User: The target is an arsenate reductase family protein: MYDFYEYPKCSTCRKAKATLDNLDIDYKAIDIKLNPPTAEQFEKWFEEVPVKKFFNTSGLVYREMGLKDKLADLNEHEAAELLASNGMLVKRPLMVKDNKIVLIGFKEEAYQALAQ

The starting binder is a nanobody: QVQLVETGGGLVQAGGSLRLSCAASGRTFRNYKIAWFRQAPGTEREFVALIWSVGIAEYADSVKGRFVISRDNDKNMAYLQMNSLKSEDTAIYYCGAVKKVPQNFDLKESNVDYWGQGTQVTVSS

This is the structural model for those sequences.
Amino acid sequence: MYDFYEYPKCSTCRKAKATLDNLDIDYKAIDIKLNPPTAEQFEKWFEEVPVKKFFNTSGLVYREMGLKDKLADLNEHEAAELLASNGMLVKRPLMVKDNKIVLIGFKEEAYQALAQ
Amino acid sequence: QVQLVETGGGLVQAGGSLRLSCAASGRTFRNYKIAWFRQAPGTEREFVALIWSVGIAEYADSVKGRFVISRDNDKNMAYLQMNSLKSEDTAIYYCGAVKKVPQNFDLKESNVDYWGQGTQVTVSS
């Protein structure tokens, strides 16, 4: 069973959710604004996925914080804390299984591959 | 250990401004977020503002738009510029060093690892 982190108002997340439903894939939907991943979870995921991949760089919160000019100066610990402190900073949707990152963002081909 | 000393408090008329300073000892200043809290008599210390090591600022709703937090990592200093002061801003202001920010930014007094001694701000009408 997957943990599916979403922002319910996001059209991309709705597409991903519909794709999971069509594939009959079992998942638990988690509202990323209300229940972002923990800093500990992000730190574990950073071992396999670059830190920048987790940031919602097109988002309003990211732009308002001026993160484009500051992201390179964040160490991984601080980046994890920042992401956990404000779920609107987090790239969504996220697919997680057994506390491992499976997918970041939505690509239909990648979601279709989960059914195999 | 981090030691923190606040300065810049005083008496000011409503609508006025003050700038508080927080001087930190030790080379570990860059490793901490710096927060300001305040405490009026008979109340708990309440969150005012926090600044991340890279200069990203967070504010309580009650001070947003009026207060500006900043830091100078080379000088081991943090600052709180308080503008458009109101009588309800009267309090002892404390700076604090924060090692870990909690999930969903629910920052409480218990999350602060080291405290300064406090500086009094009094706003008269």
């Amino acid at each position: 069973m997957y943990d599916f982190y979403e922002y319910p108002k996001c059209s991309t997340c709705r597409k991903a959710k519909a794709t999971l439903d069509n594939l009959d894939i079992d998942y638990k939907a988690i509202d990323i604004k209300l229940n972002p991943p923990t800093a500990e979870q992000f730190e574990k995921w950073f071992e396999e996925v670059p830190v920048k991949k987790f940031f919602n760089t097109s988002g309003l919160v990211y732009r308002e914080m001026g993160l484009k000019d500051k992201l390179a100066d964040l160490n991984e610990h601080e980046a994890a804390e920042l992401l956990a402190s404000n779920g609107m900073l987090v790239k969504r949707p996220l697919m997680v299984k057994d506390n491992k990152i499976v997918l970041i963002g939505f690509k239909e081909e990648a979601y279709q591959a989960l059914a195999q | 250990q981090v030691q923190l000393v606040e300065t810049g408090g005083g008496l000011v008329q409503a609508g006025g401004s003050l700038r508080l300073s927080c001087a930190a000892s030790g080379r570990t200043f860059r490793n901490y977020k710096i927060a300001w809290f305040r405490q009026a008599p008979g109340t708990e210390r309440e969150f005012v503002a926090l600044i991340w090591s890279v200069g990203i600022a967070e504010y309580a709703d009650s001070v947003k738009g009026r207060f500006v937090i900043s830091r100078d990592n080379d000088k081991n200093m943090a600052y709180l510029q308080m503008n458009s002061l109101k009588s309800e801003d009267t309090a002892i202001y404390y700076c604090g060093a924060v090692k870990k920010v909690p999930q969903n930014f629910d920052l409480k007094e218990s999350n602060v690892d080291y405290w300064g001694q406090g500086t009094q701000v009094t706003v008269s009408s």

Where does it sit?

Model: On a patch of helices and loops, with each chain numbered sequentially rather than by an antibody scheme. Binder Lys33 in CDR1 forms a salt bridge with target Glu81. CDR2 hydrogen-bonds to target Glu78 and covers target Met65, Leu67, Leu74 and Leu82, while CDR3 reaches target Leu34, Pro36, Ala84 and Ser85. All structures and binding effects here are model predictions, and experiments might show otherwise.

User: Taking the best design so far as the template, what does K100R/L107M do?

Model: Binder Lys100 grazes target Glu81, and binder Leu107 has no steady contact. Predicted affinity increases, and this design becomes the template. Both new residues engage as little as the old, though binder Val54 gains a backbone hydrogen bond to target Lys70. Neither mutation can be credited alone.

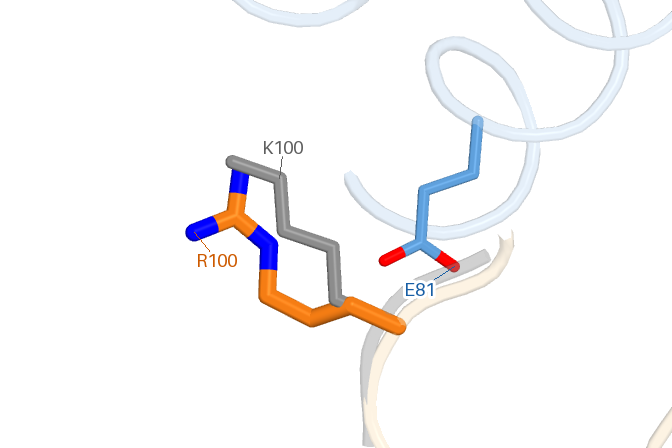
K100R beside target Glu81, with the old side chain gray, the new one orange and the target residue blue. In every panel, a dashed line is a polar contact in that particular model; the text follows the consensus of the predictions, so the two can differ.

User: What about F105L?

Model: Binder Phe105 rests against target Ser85, and their backbones share a hydrogen bond. Predicted affinity holds level, so the template stays. Leucine keeps both contacts, suggesting the ring is dispensable. Among other shifts, binder Glu58 engages target Met65 and Ser85, while binder Gln103 leaves target Thr38.

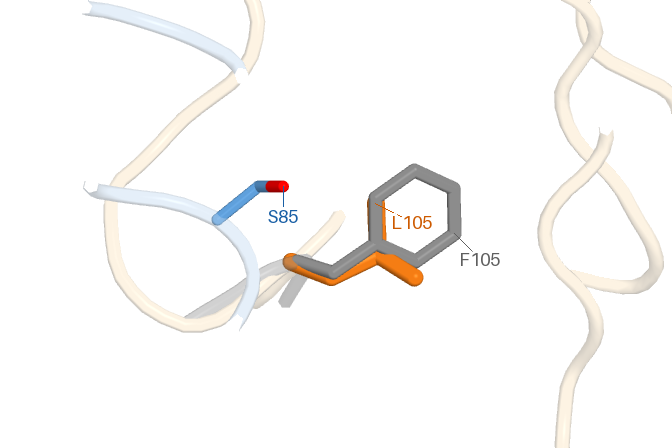
F105L beside target Ser85.

User: And G55Q?

Model: Binder Gly55 only brushes target Lys70. The design underperforms badly in silico and is dropped. It has no reliable placement on the target; perhaps this template's CDR2 cannot easily accommodate a side chain here.

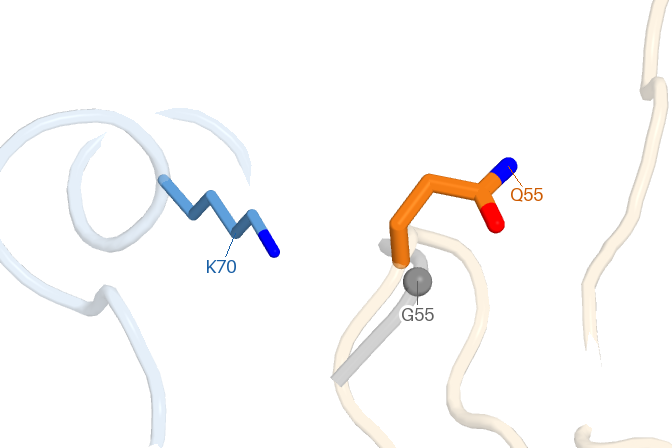
G55Q near target Lys70.

User: How does D106N fare?

Model: Binder Asp106 in CDR3 makes no lasting target contact. Predicted affinity is essentially unchanged, and the template stands. Asparagine is equally uninvolved, so the charge seems unimportant, although binder Ser53 gains a backbone hydrogen bond to target Glu78.

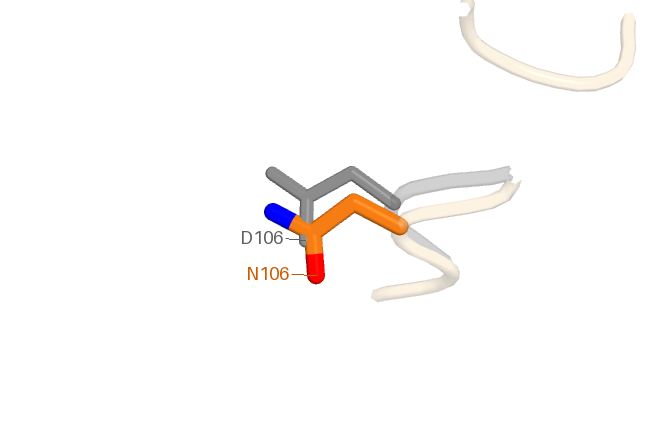
D106N, with no target residue close enough to draw.

User: What happens with K33T?

Model: Binder Lys33 makes the salt bridge to target Glu81. Predicted affinity decreases sharply, so lysine stays. No dependable complex emerges, probably because short, neutral threonine cannot replace that charge pair.

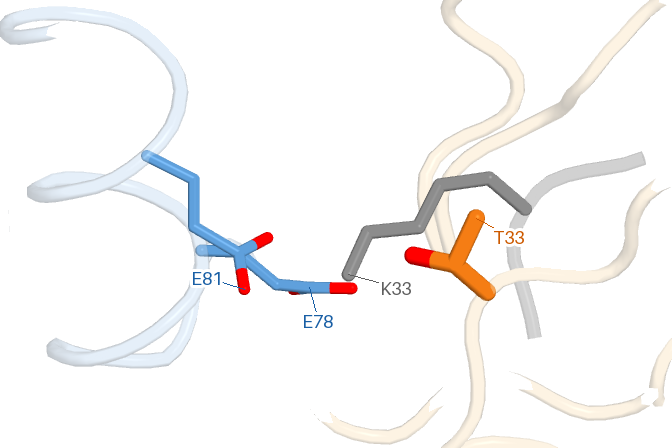
K33T near target Glu78 and Glu81.

User: And with Q103D?

Model: Binder Gln103 hydrogen-bonds to the backbone of target Pro36 and lies against target Thr38. The design falls far below the template in silico, with its position unresolved. Aspartate is shorter and cannot donate a hydrogen bond to a backbone carbonyl, which may explain the loss.

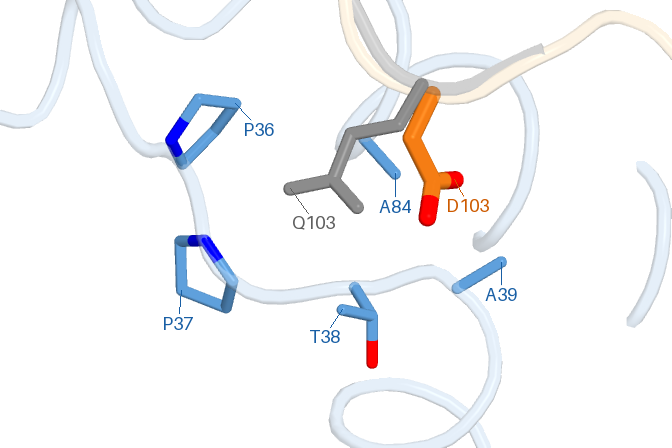
Q103D among target Pro36, Pro37, Thr38, Ala39 and Ala84.

User: What does F105Y do?

Model: Binder Phe105 meets target Ser85 through both packing and a backbone bond. There is a large decrease in predicted affinity, and the mutation is discarded. Tyrosine still packs but loses the backbone bond, and binder Val54 loses its bond to target Lys70. The added hydroxyl may push the loop out of place.

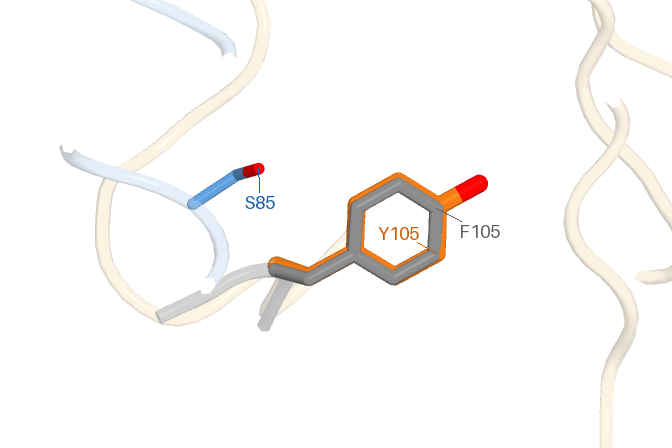
F105Y beside target Ser85.

User: How about S53D?

Model: Binder Ser53 hydrogen-bonds to target Glu78. Predicted affinity decreases steeply, so serine remains. The nanobody finds no convincing pose, plausibly because aspartate puts a negative charge against that glutamate.

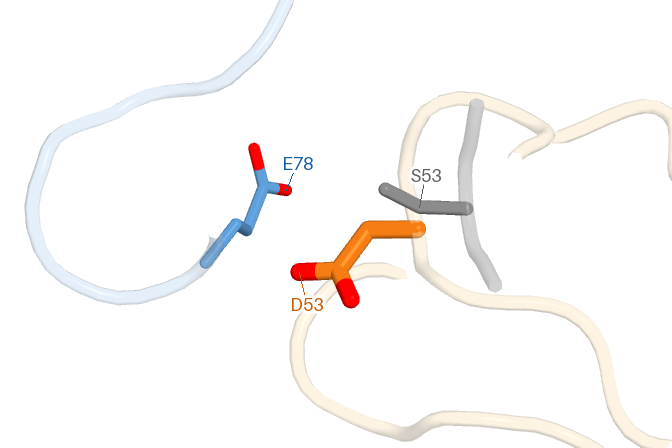
S53D beside target Glu78.

User: And E58K/F105H?

Model: Binder Glu58 lightly touches target Met65 and Leu82, while binder Phe105 holds target Ser85. The pair greatly underperforms in silico and is set aside. The complex is too uncertain to give contacts, and the charge reversal, the more polar ring or both could be responsible.

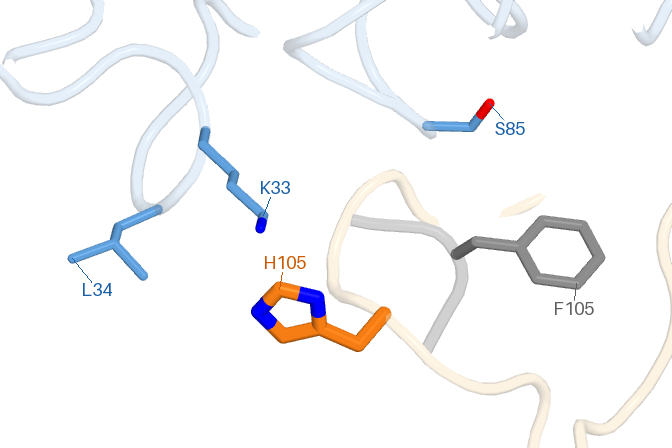
F105H, with the variant laid onto the earlier design's pose, near target Lys33, Leu34 and Ser85.

User: What about G55A?

Model: Binder Gly55 sits just within reach of target Lys70. Predicted affinity decreases greatly, and glycine stays. Alanine makes a backbone hydrogen bond to that lysine, and contacts appear elsewhere with target Glu78 and Glu81. However, binder Val54 loses target Lys70 and Leu74, and binder Ile56 loses target Met65. In this template, even a methyl group seems to disturb CDR2 packing.

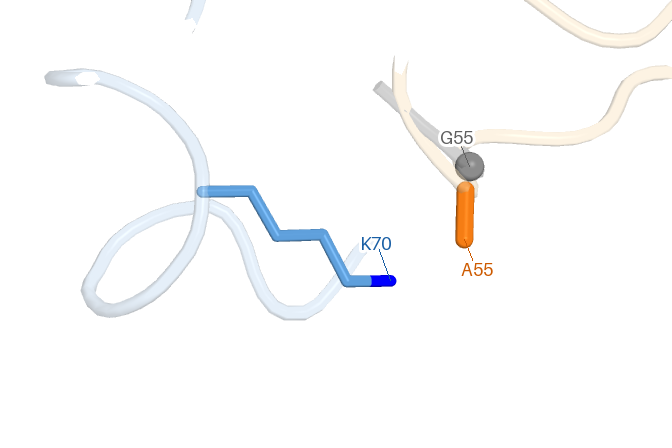
G55A near target Lys70.

User: How does E58Q fare?

Model: Binder Glu58 skims target Met65 and Leu82. The design outperforms the template in silico and replaces it. Glutamine settles against target Met65, and binder Trp52 gains packing with target Glu78. A neutral amide probably suits this hydrophobic edge better than a charge.

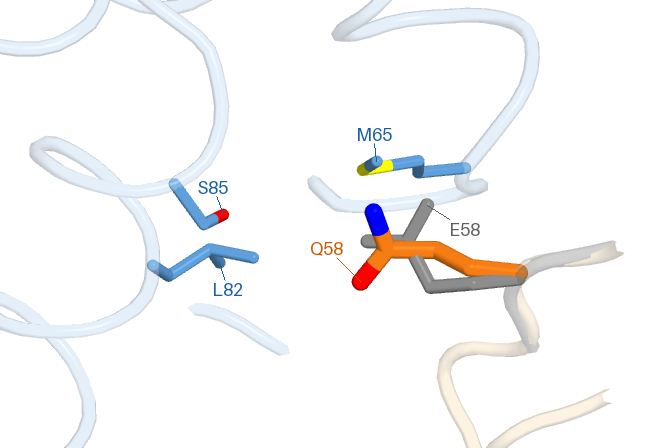
E58Q near target Met65, Leu82 and Ser85.

User: And F105L on this template?

Model: Binder Phe105 still has its packing and backbone bond with target Ser85. Predicted affinity increases, and leucine is carried forward. It retains only the backbone bond, but binder Gln58 now hydrogen-bonds to target Ser85 and binder Ile56 reaches target Leu82. Binder Val54 gives up its bond to target Lys70, and binder Gln103 its packing with target Thr38. Since F105L is neutral alongside binder Glu58, its benefit appears to depend on the glutamine.

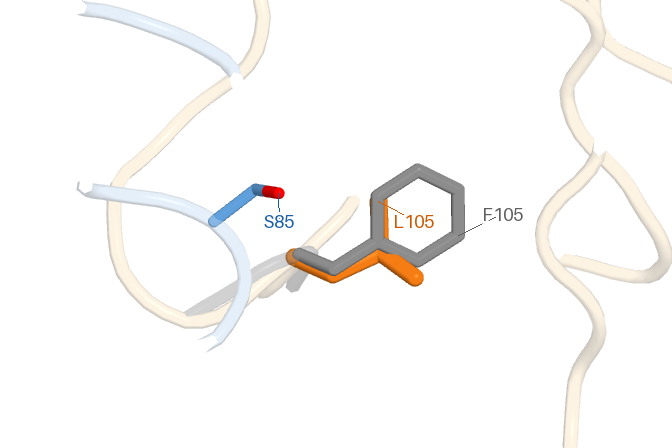
F105L beside target Ser85.

User: What does K99G do?

Model: Binder Lys99 has only a glancing contact with target Glu81. The design ties in silico, leaving the template in place. Glycine is just as marginal, so this side chain probably contributes little.

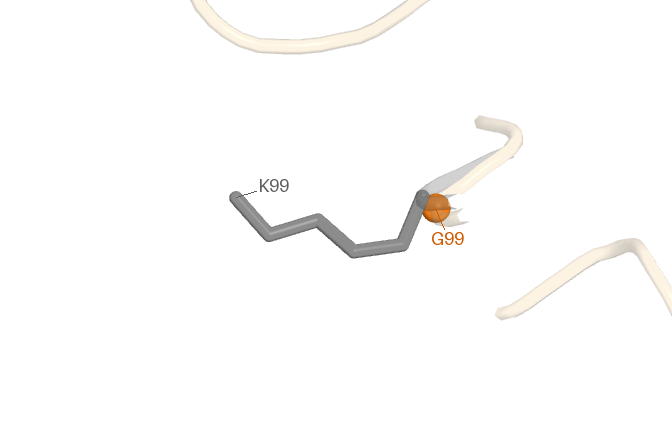
K99G, with no target residue near enough to show.

User: And A57V?

Model: Binder Ala57 hardly meets target Met65. Predicted affinity stays about the same, and alanine is retained. Valine adds no real packing, and binder Ser53 loses its hydrogen bond to target Glu78, suggesting that bond is not essential.

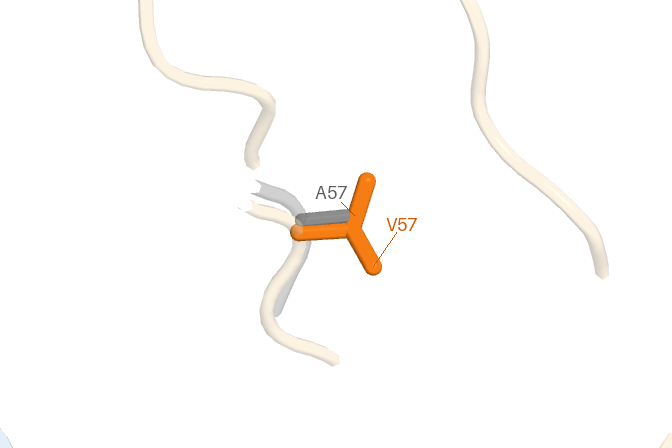
A57V, with no target residue within drawing distance.

User: What happens with G55D?

Model: Binder Gly55 now has a backbone hydrogen bond to target Lys70. The design matches the template in silico and is not adopted. Aspartate keeps the bond, and backbone bonds form elsewhere with target Glu78 and Glu81. Binder Ile56 loses target Met65, and binder Arg100 loses a salt bridge that this template makes to target Glu81. The nearby lysine or the changed template might let aspartate fare differently from alanine and glutamine; the contacts do not settle it.

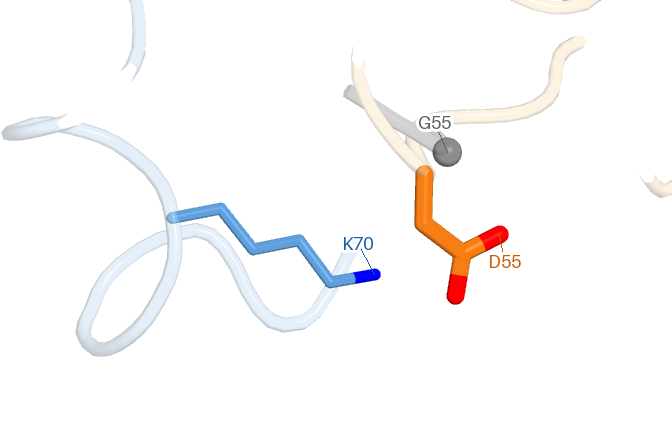
G55D near target Lys70.

User: How about L105K?

Model: Binder Leu105 pairs with target Ser85, backbone to backbone. Predicted affinity decreases sharply, so leucine stays. Lysine scarcely reaches that serine, and binder Ser53, Ile56 and Gln58 lose contacts, despite gains elsewhere with target Glu81 and Lys33. As with tyrosine, a longer side chain with a polar tip may dislodge the backbone.

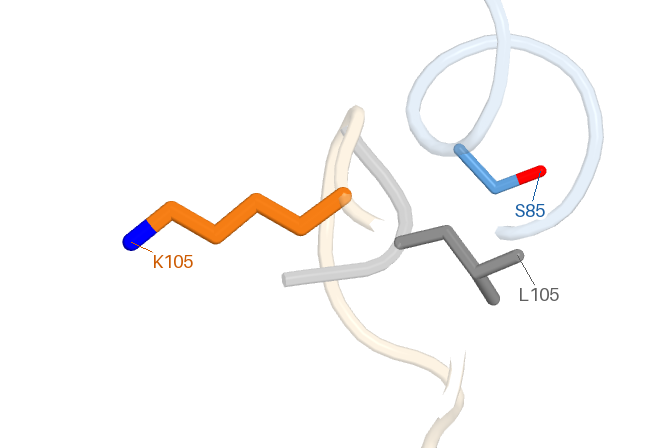
L105K beside target Ser85.

User: And R100K?

Model: Binder Arg100 forms salt bridges with target Glu40 and Glu81. Predicted affinity is about equal, and the template keeps arginine. Lysine bridges only to target Glu40, which appears to be enough.

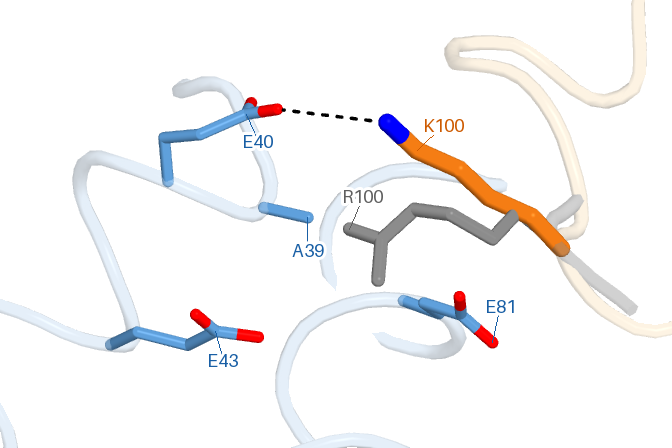
R100K near target Ala39, Glu40, Glu43 and Glu81.

User: Which design is best overall?

Model: The one carrying E58Q/K100R/F105L/L107M, which far outperforms the start in silico and has a confidently predicted interface: QVQLVETGGGLVQAGGSLRLSCAASGRTFRNYKIAWFRQAPGTEREFVALIWSVGIAQYADSVKGRFVISRDNDKNMAYLQMNSLKSEDTAIYYCGAVKRVPQNLDMKESNVDYWGQGTQVTVSS

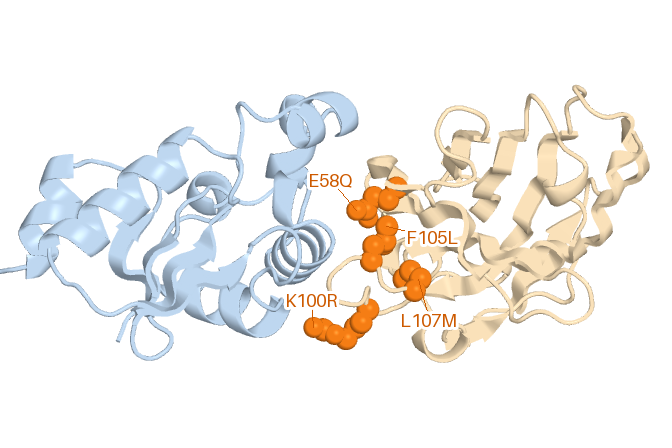
The final complex, with the target pale blue, the binder pale orange and side chains that differ from the start as orange spheres.

User: What does this target want from a binder?

Model: Facing its acidic patch, the predictions favor binder Lys33 for target Glu81, a small neutral residue like binder Ser53 beside target Glu78, and either arginine or lysine at binder position 100. Binder Trp52, Val54 and Ile56 cover the hydrophobic patch, and binder Asn104 bonds to the target backbone, though no mutation tests these. Glutamine is favored at binder position 103 for the backbone of target Pro36, and at 58 for target Met65 and Ser85, where it works best with a compact, nonpolar leucine at binder position 105.

In the binder, the predictions argue against acids at 53 or 103, losing the lysine at 33, and tyrosine or lysine at 105. Glycine is the safest choice at 55, although the final template tolerates aspartate.